Substitutions in a helical minibinder against a DUF2383 domain-containing protein

The starting design was a 69-residue minibinder that laid two helices against a largely hydrophobic helix of its target, a DUF2383 domain-containing protein, and against the neighbouring loops.

Target sequence: MDKNEALIQEVYKNTKMGGDSIIDLIDRANDPKFRSEMTSELESYRRFSEEASRRLQERGLKPTELTATAKMGAKLGMAFNTLLDTTTSHLAELMINGATMGIIDLEKKLNDGTYSCDAKNLAEDVLKFEKSTVERLGEFL

Starting binder sequence: SEEEKEEEKEELKEELKEIFKEAIEFHLAFEKEEEEGLVDDDDYEEYEKVMEKFLEKMEVLYKKRQKLD

Structure prediction before any mutation:
């Protein structure tokens, strides 16, 4: 797999996990303003993962999915983290932590090599989105 | 009374921890078999069924906890 394809795969994984995390959390959120932010972020994550998926398919590749076991393990962990504390502050903290890990993963990937403008611009758009997400979520702490 | 509500919340908290402990132990055991190449499609189906039951139990307790607020 060339470096551009690996970067697009990382974008897919990063944004898919972000969207799936919001799906797992949104039924726990009670504040309408916070739910509106979550919905907006979910739509953005979906747009990015769909675009990454589309680019991979144009190259004859399939997006790399987490295994069913890894997805279920993540779901179990998320359920436990929200069982006893579903305050807006706690949910925002969980989302900030997730977005921050996504930022770190993408930054490391981008620093690891040289990429085409097309692939690099997609990853940088996601980074910009995730950084702004952390800033917006900070207001819910 | 508020004391009865707090006691029930603590009982629910302990019950949730026990369900999570059972669920994570089952998950980790299955993950090990999967890494060793010992699982087939029927094993995945049973795994998902069992894990969904754990998640349902946790959801029931979450809803009971919400009623105490």

At the centre, binder Phe20, Ala23, Ile24, Met51, Leu55 and Met58 surrounded target Leu76. At one end, binder His27, Glu31, Glu34 and Tyr47 met target Thr69. At the other, the binder reached target Leu83, Leu84, Thr86 and Arg28. Nothing was measured in a laboratory, and all structures and outcomes were computational predictions. Each round made substitutions in the incumbent, the best design up to that point.

Round 1 combined Phe20→Ala and His27→Phe in the binder's first helix. Phe20 had rested on target Leu76 and Phe80, and His27 on target Thr69 and Gly73. In the model, the pair appeared to leave the binder worse at binding. No reliable pose emerged. Removing a central ring may have left a cavity, but the two effects could not be separated.

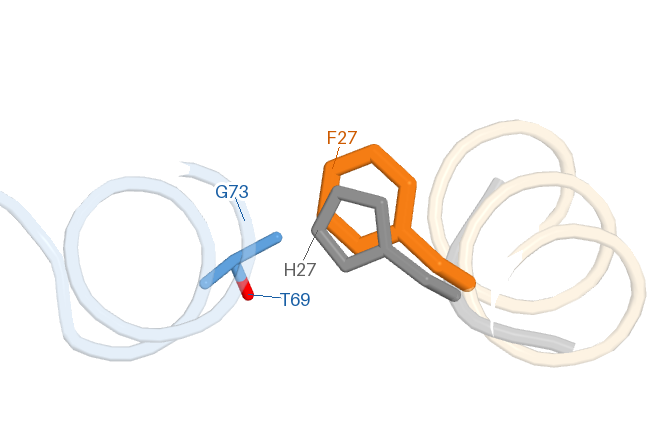
Binder His27→Phe near target Thr69 and Gly73, with the old side chain in gray, the new one in orange and target residues in blue. These views use one predicted model apiece and draw its polar contacts as dashes; some don't hold up in repeat predictions, and the text doesn't count them.

Round 2 made Ala23→Tyr, where the binder's methyl group had touched target Leu76. Given this substitution, the variant was expected to fall short of the incumbent. Its position on the target was uncertain. A tyrosine ring was probably too large for a space that suited alanine.

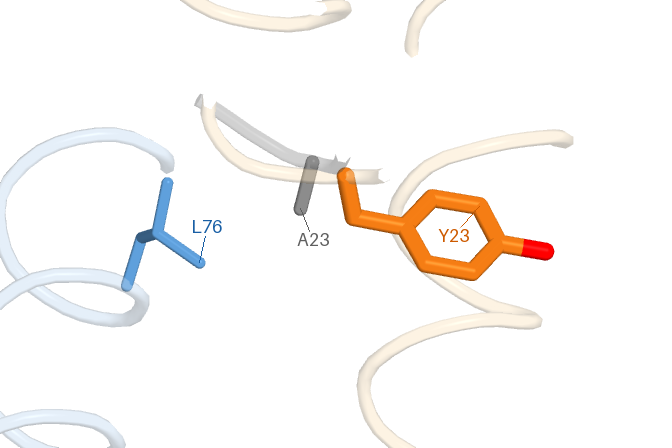
Binder Ala23→Tyr near target Leu76.

Round 3 paired Glu34→Arg with Glu59→Leu. Binder Glu34 had hydrogen-bonded to target Thr69, and Glu59 had formed a salt bridge with target Arg28. If tested, the variant was predicted to come out behind the incumbent. The model could not place it with confidence. Losing either carboxylate, one at each end of the interface, might have been responsible.

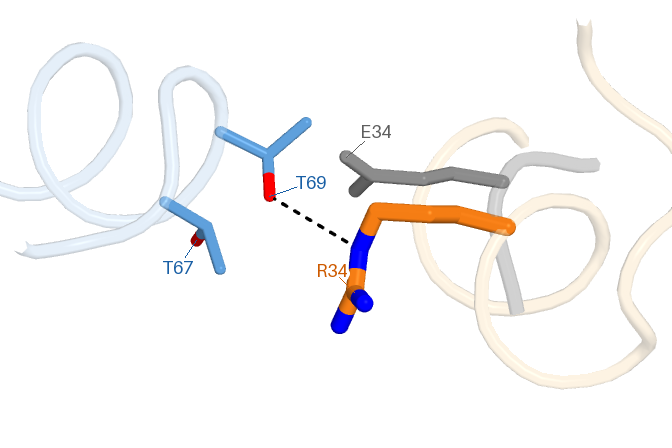
Binder Glu34→Arg near target Thr67 and Thr69.

Round 4 made Glu59→Asp, shortening the binder's salt-bridge partner for target Arg28. Adding this substitution was expected to make little difference to binding, and it was not kept. Asp59 preserved the bridge, although binder Leu16 lost target Leu84 and binder Met58 lost target Ala79 and Phe80. With the charge retained, a shorter reach seemed tolerable.

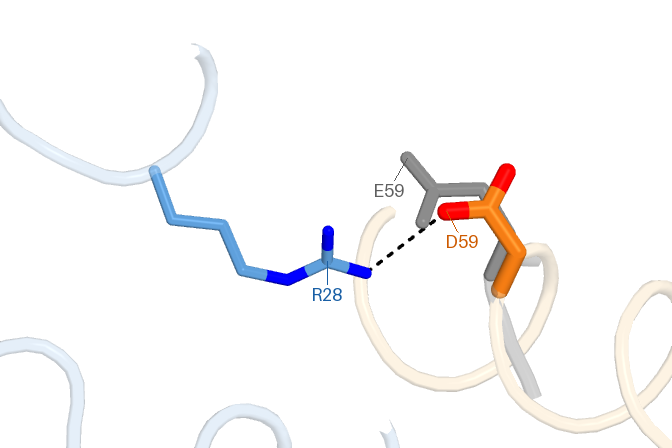
Binder Glu59→Asp near target Arg28.

Round 5 combined Glu34→Gln and Tyr47→Arg. Binder Glu34 had supplied the hydrogen bond to target Thr69, while Tyr47 had lain against target Thr69 and Met72. Against the incumbent, the pair was predicted to give a much poorer binder. No dependable pose was obtained. Arginine may have been a poor replacement for a ring beside methionine, though the neutralised glutamate could also have contributed.

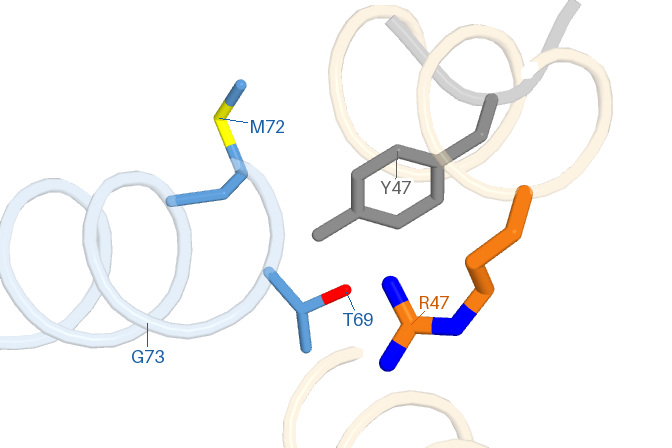
Binder Tyr47→Arg near target Thr69, Met72 and Gly73.

Round 6 made Tyr62→Arg in the binder's second helix, where the ring had contacted target Arg28, Leu83 and Thr86. Engineered into the incumbent, the substitution was predicted to tighten binding greatly, and the variant became the new incumbent. Arg62 kept all three contacts, despite bringing a positive charge close to target Arg28. Binder Arg65 gained contact with target Leu84, and binder Gln66 a hydrogen bond to target Thr86. Binder Leu16, His27 and Met51 lost target Leu84, Gly73 and Leu76, respectively. The flexible arginine may have let the end of the helix settle against the target loop, with nearby binder Glu59 perhaps offsetting the repulsion.

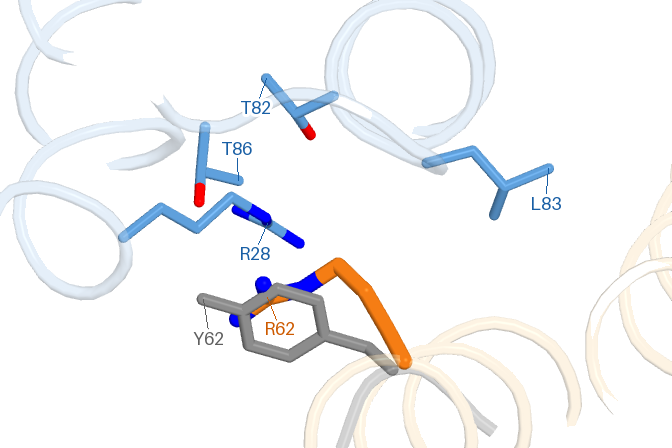
Binder Tyr62→Arg near target Arg28, Thr82, Leu83 and Thr86.

Round 7 paired Tyr47→Gln with Met51→Tyr. Both original binder residues had touched target Met72, and Tyr47 also target Thr69. In the model, these substitutions appeared to leave the binder far worse at binding. Gln47 touched and hydrogen-bonded to target Thr69 but missed Met72, which Tyr51 still reached. Binder Glu52 lost its contact with target Met72 and its salt bridge to target Lys75, and the bond from binder Gln66 to target Thr86 disappeared. The new hydrogen bond apparently could not repay the disturbed packing.

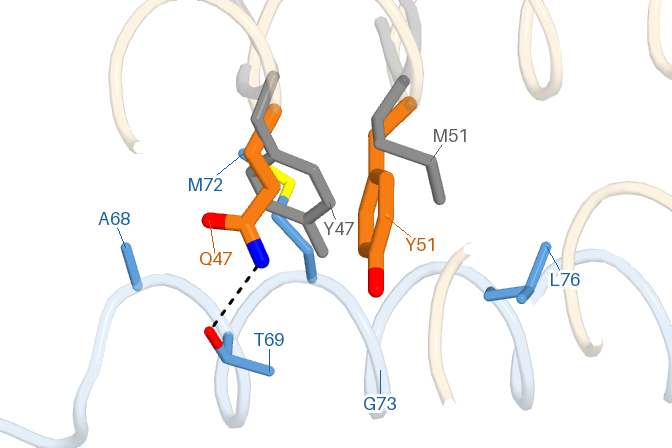
Binder Tyr47→Gln and Met51→Tyr near target Thr69, Met72 and Leu76.

Round 8 combined Arg65→His and Gln66→Lys, at the binder residues that had packed against target Leu84 and hydrogen-bonded to target Thr86, respectively. Given both substitutions, the variant was expected to fall far short of the incumbent. His65 still met target Leu84, but Lys66 only grazed target Thr86. The missing hydrogen bond was a plausible cost, although replacing the arginine may have mattered as much.

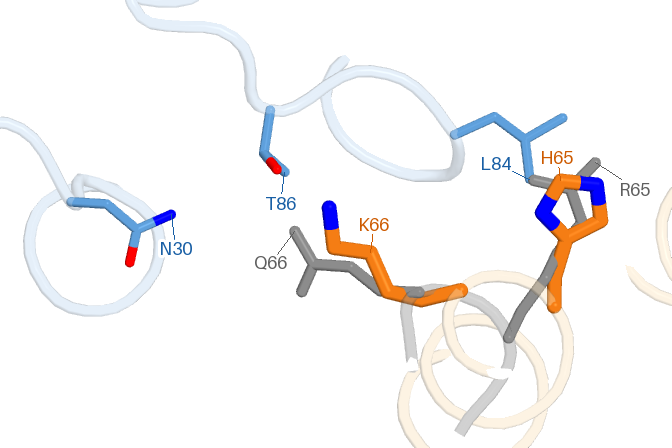
Binder Arg65→His and Gln66→Lys near target Asn30, Leu84 and Thr86.

Round 9 made Phe20→Arg, replacing the binder ring that had spanned target Leu76 and Phe80. If tested, the variant was predicted to finish behind the incumbent. Arg20 reached only target Phe80. Binder Ile24 shifted from target Leu76 to Phe80, while binder Met51 and Met58 picked up target Leu76 and Phe80, respectively. Like alanine earlier, arginine probably could not supply the broad nonpolar surface that suited this patch.

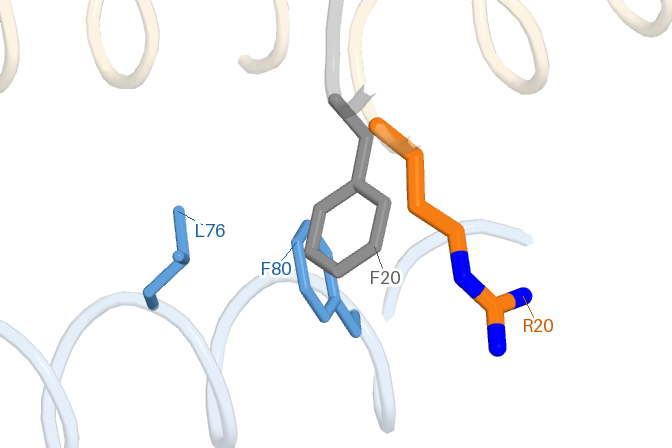
Binder Phe20→Arg near target Leu76 and Phe80.

Round 10 made Arg65→Tyr, at the binder's contact with target Leu84. Adding this substitution was expected to make binding much weaker. Tyr65 kept that contact and binder Met58 gained one with target Leu83, while the salt bridge from binder Glu52 to target Lys75 was lost. These modest changes did not readily explain so large an effect.

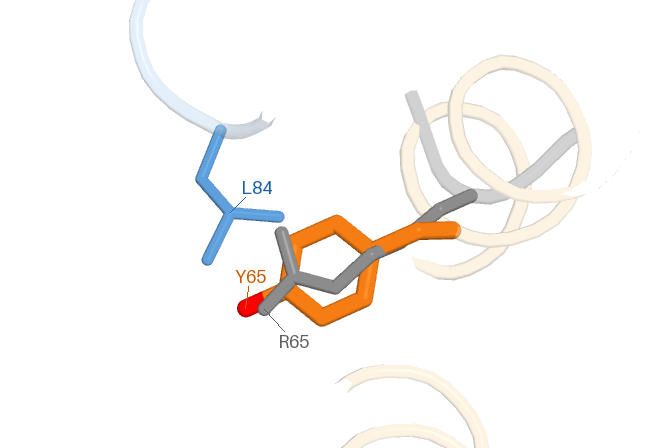
Binder Arg65→Tyr near target Leu84.

Round 11 paired Lys17→Leu with Glu52→Tyr. In the incumbent, binder Lys17 had no persistent target contact, whereas Glu52 had touched target Met72 and formed the salt bridge with target Lys75. Against the incumbent, the pair was predicted to give a better binder, and both substitutions were carried forward. Leu17 brushed target Phe80 and Leu83, and Tyr52 lay against target Met72 and Lys75. Added nonpolar surface may have outweighed the salt bridge, but neither substitution was examined alone.

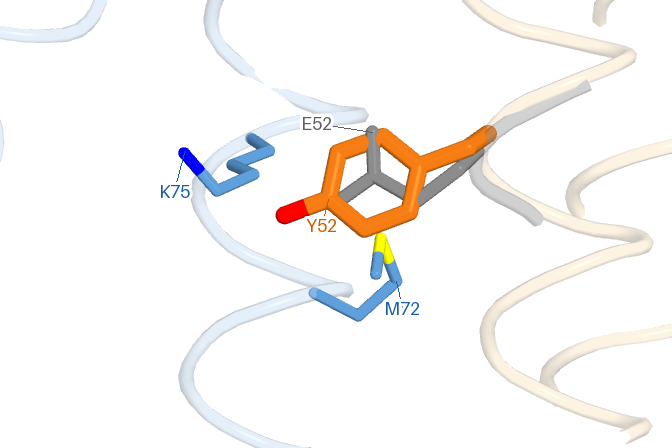
Binder Glu52→Tyr near target Met72 and Lys75.

Round 12 combined Lys21→Tyr and His27→Phe. Binder Lys21 had made no lasting contact with the target, and His27 had touched target Thr69. Engineered into the incumbent, the pair was predicted to loosen binding greatly. Tyr21 likewise found no steady partner. Phe27 met target Thr69 and Gly73, but binder Phe30 and Glu34 no longer packed against that threonine, suggesting that the larger ring displaced its neighbours.

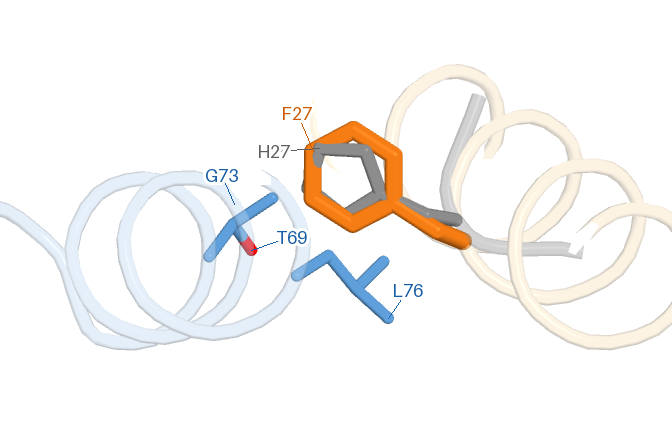
Binder His27→Phe near target Thr69, Gly73 and Leu76.

Round 13 paired Glu11→Arg with Asp41→Pro, at binder positions that had no regular contact with the target. In the model, the variant appeared about as good at binding as the incumbent, which was retained. Neither new residue engaged the target, which probably explained the indifference.

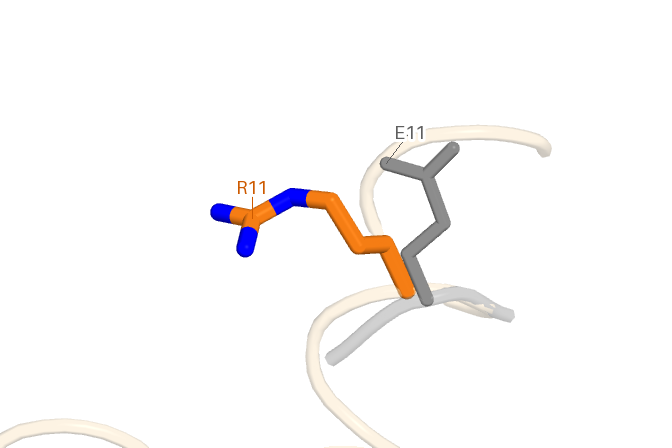
Binder Glu11→Arg, with no target residue near enough to be drawn.

Round 14 made His27→Phe alone, at the binder's contact with target Thr69. Given this substitution, the variant was expected to fall short of the incumbent. Phe27 touched target Thr69, Gly73 and Leu76, while binder Glu31 gained target Thr69 and binder Met51 gained target Leu76. Binder Phe30 and Glu34 again lost their packing against the threonine. The smaller, polar histidine seemed to suit this corner better. The steeper predicted loss in round 12 suggested a further cost from Lys21→Tyr, which the contacts did not explain.

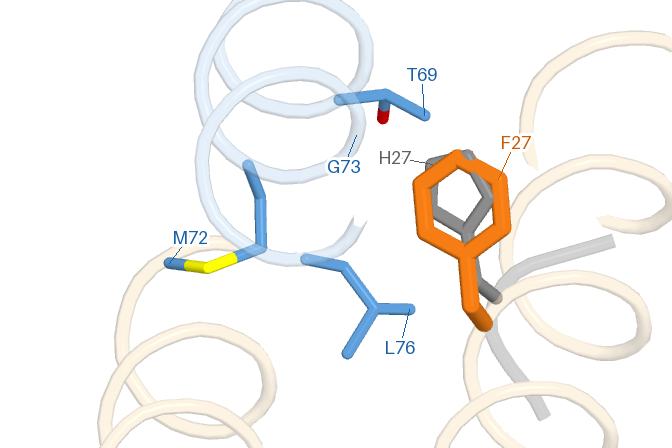
Binder His27→Phe near target Thr69, Met72, Gly73 and Leu76.

Round 15 made Arg65→Tyr in the updated incumbent, where the arginine still rested on target Leu84. If tested, the variant was predicted to come out far behind. Tyr65 held that contact, but binder Gln66 lost its hydrogen bond to target Thr86. That loss had not occurred in round 10, so it could not explain both results. Arginine's charge or flexibility may have mattered, since histidine had also kept the contact in a poorly ranked variant.

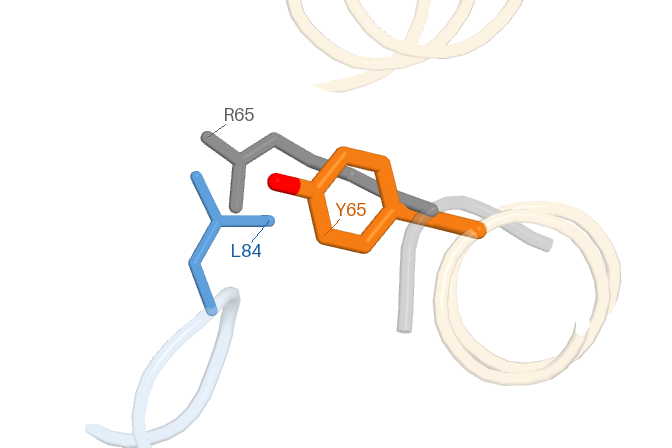
Binder Arg65→Tyr near target Leu84.

Round 16 combined His27→Phe and Arg65→Tyr, at the binder's contacts with target Thr69 and Leu84, respectively. Adding both was expected to make binding much weaker. Phe27 touched target Thr69, Gly73 and Leu76, Tyr65 touched target Leu84, and binder Met51 regained target Leu76. Binder Phe30 and Glu34 lost their packing on target Thr69, and binder Gln66 its bond to target Thr86. Neither substitution appeared to rescue the other.

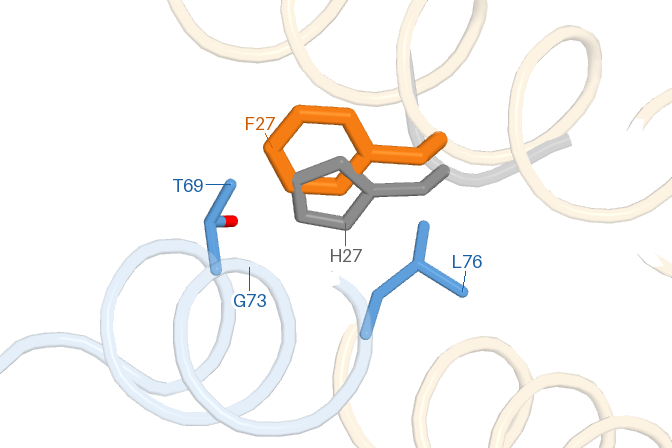
Binder His27→Phe near target Thr69, Gly73 and Leu76.

The best design overall came from round 11 and carried Lys17→Leu, Glu52→Tyr and Tyr62→Arg. It was predicted to bind far better than the starting design, with a confidently modelled interface.

Final binder sequence: SEEEKEEEKEELKEELLEIFKEAIEFHLAFEKEEEEGLVDDDDYEEYEKVMYKFLEKMEVLRKKRQKLD

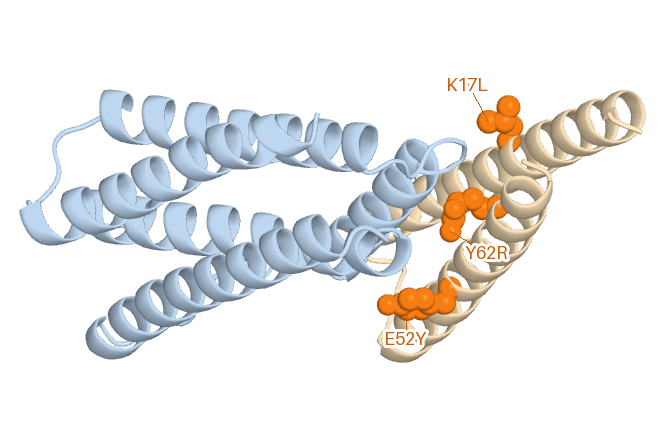
The final complex, with the target in pale blue, the binder in pale orange and the side chains that differ from the start as orange spheres.

For this target, the predictions favored a nonpolar centre over target Leu76 and Phe80, with an aromatic ring at binder position 20 and a small side chain at 23. Around target Thr69 and Met72, they favored binder His27 and, on evidence from paired substitutions only, retaining Glu34, Tyr47 and Met51. Binder Tyr52, against target Met72 and Lys75, was favored together with Leu17. At the other end, either acidic residue served at binder position 59 opposite target Arg28. Arginine was strongly favored over tyrosine at binder positions 62 and 65, beside target Leu83, Leu84 and Thr86, with binder Gln66 supplying a hydrogen bond. The predictions argued against a positive charge at binder position 20, bulk at 23, phenylalanine at 27 and tyrosine at 65, even where a new ring kept or extended its contacts.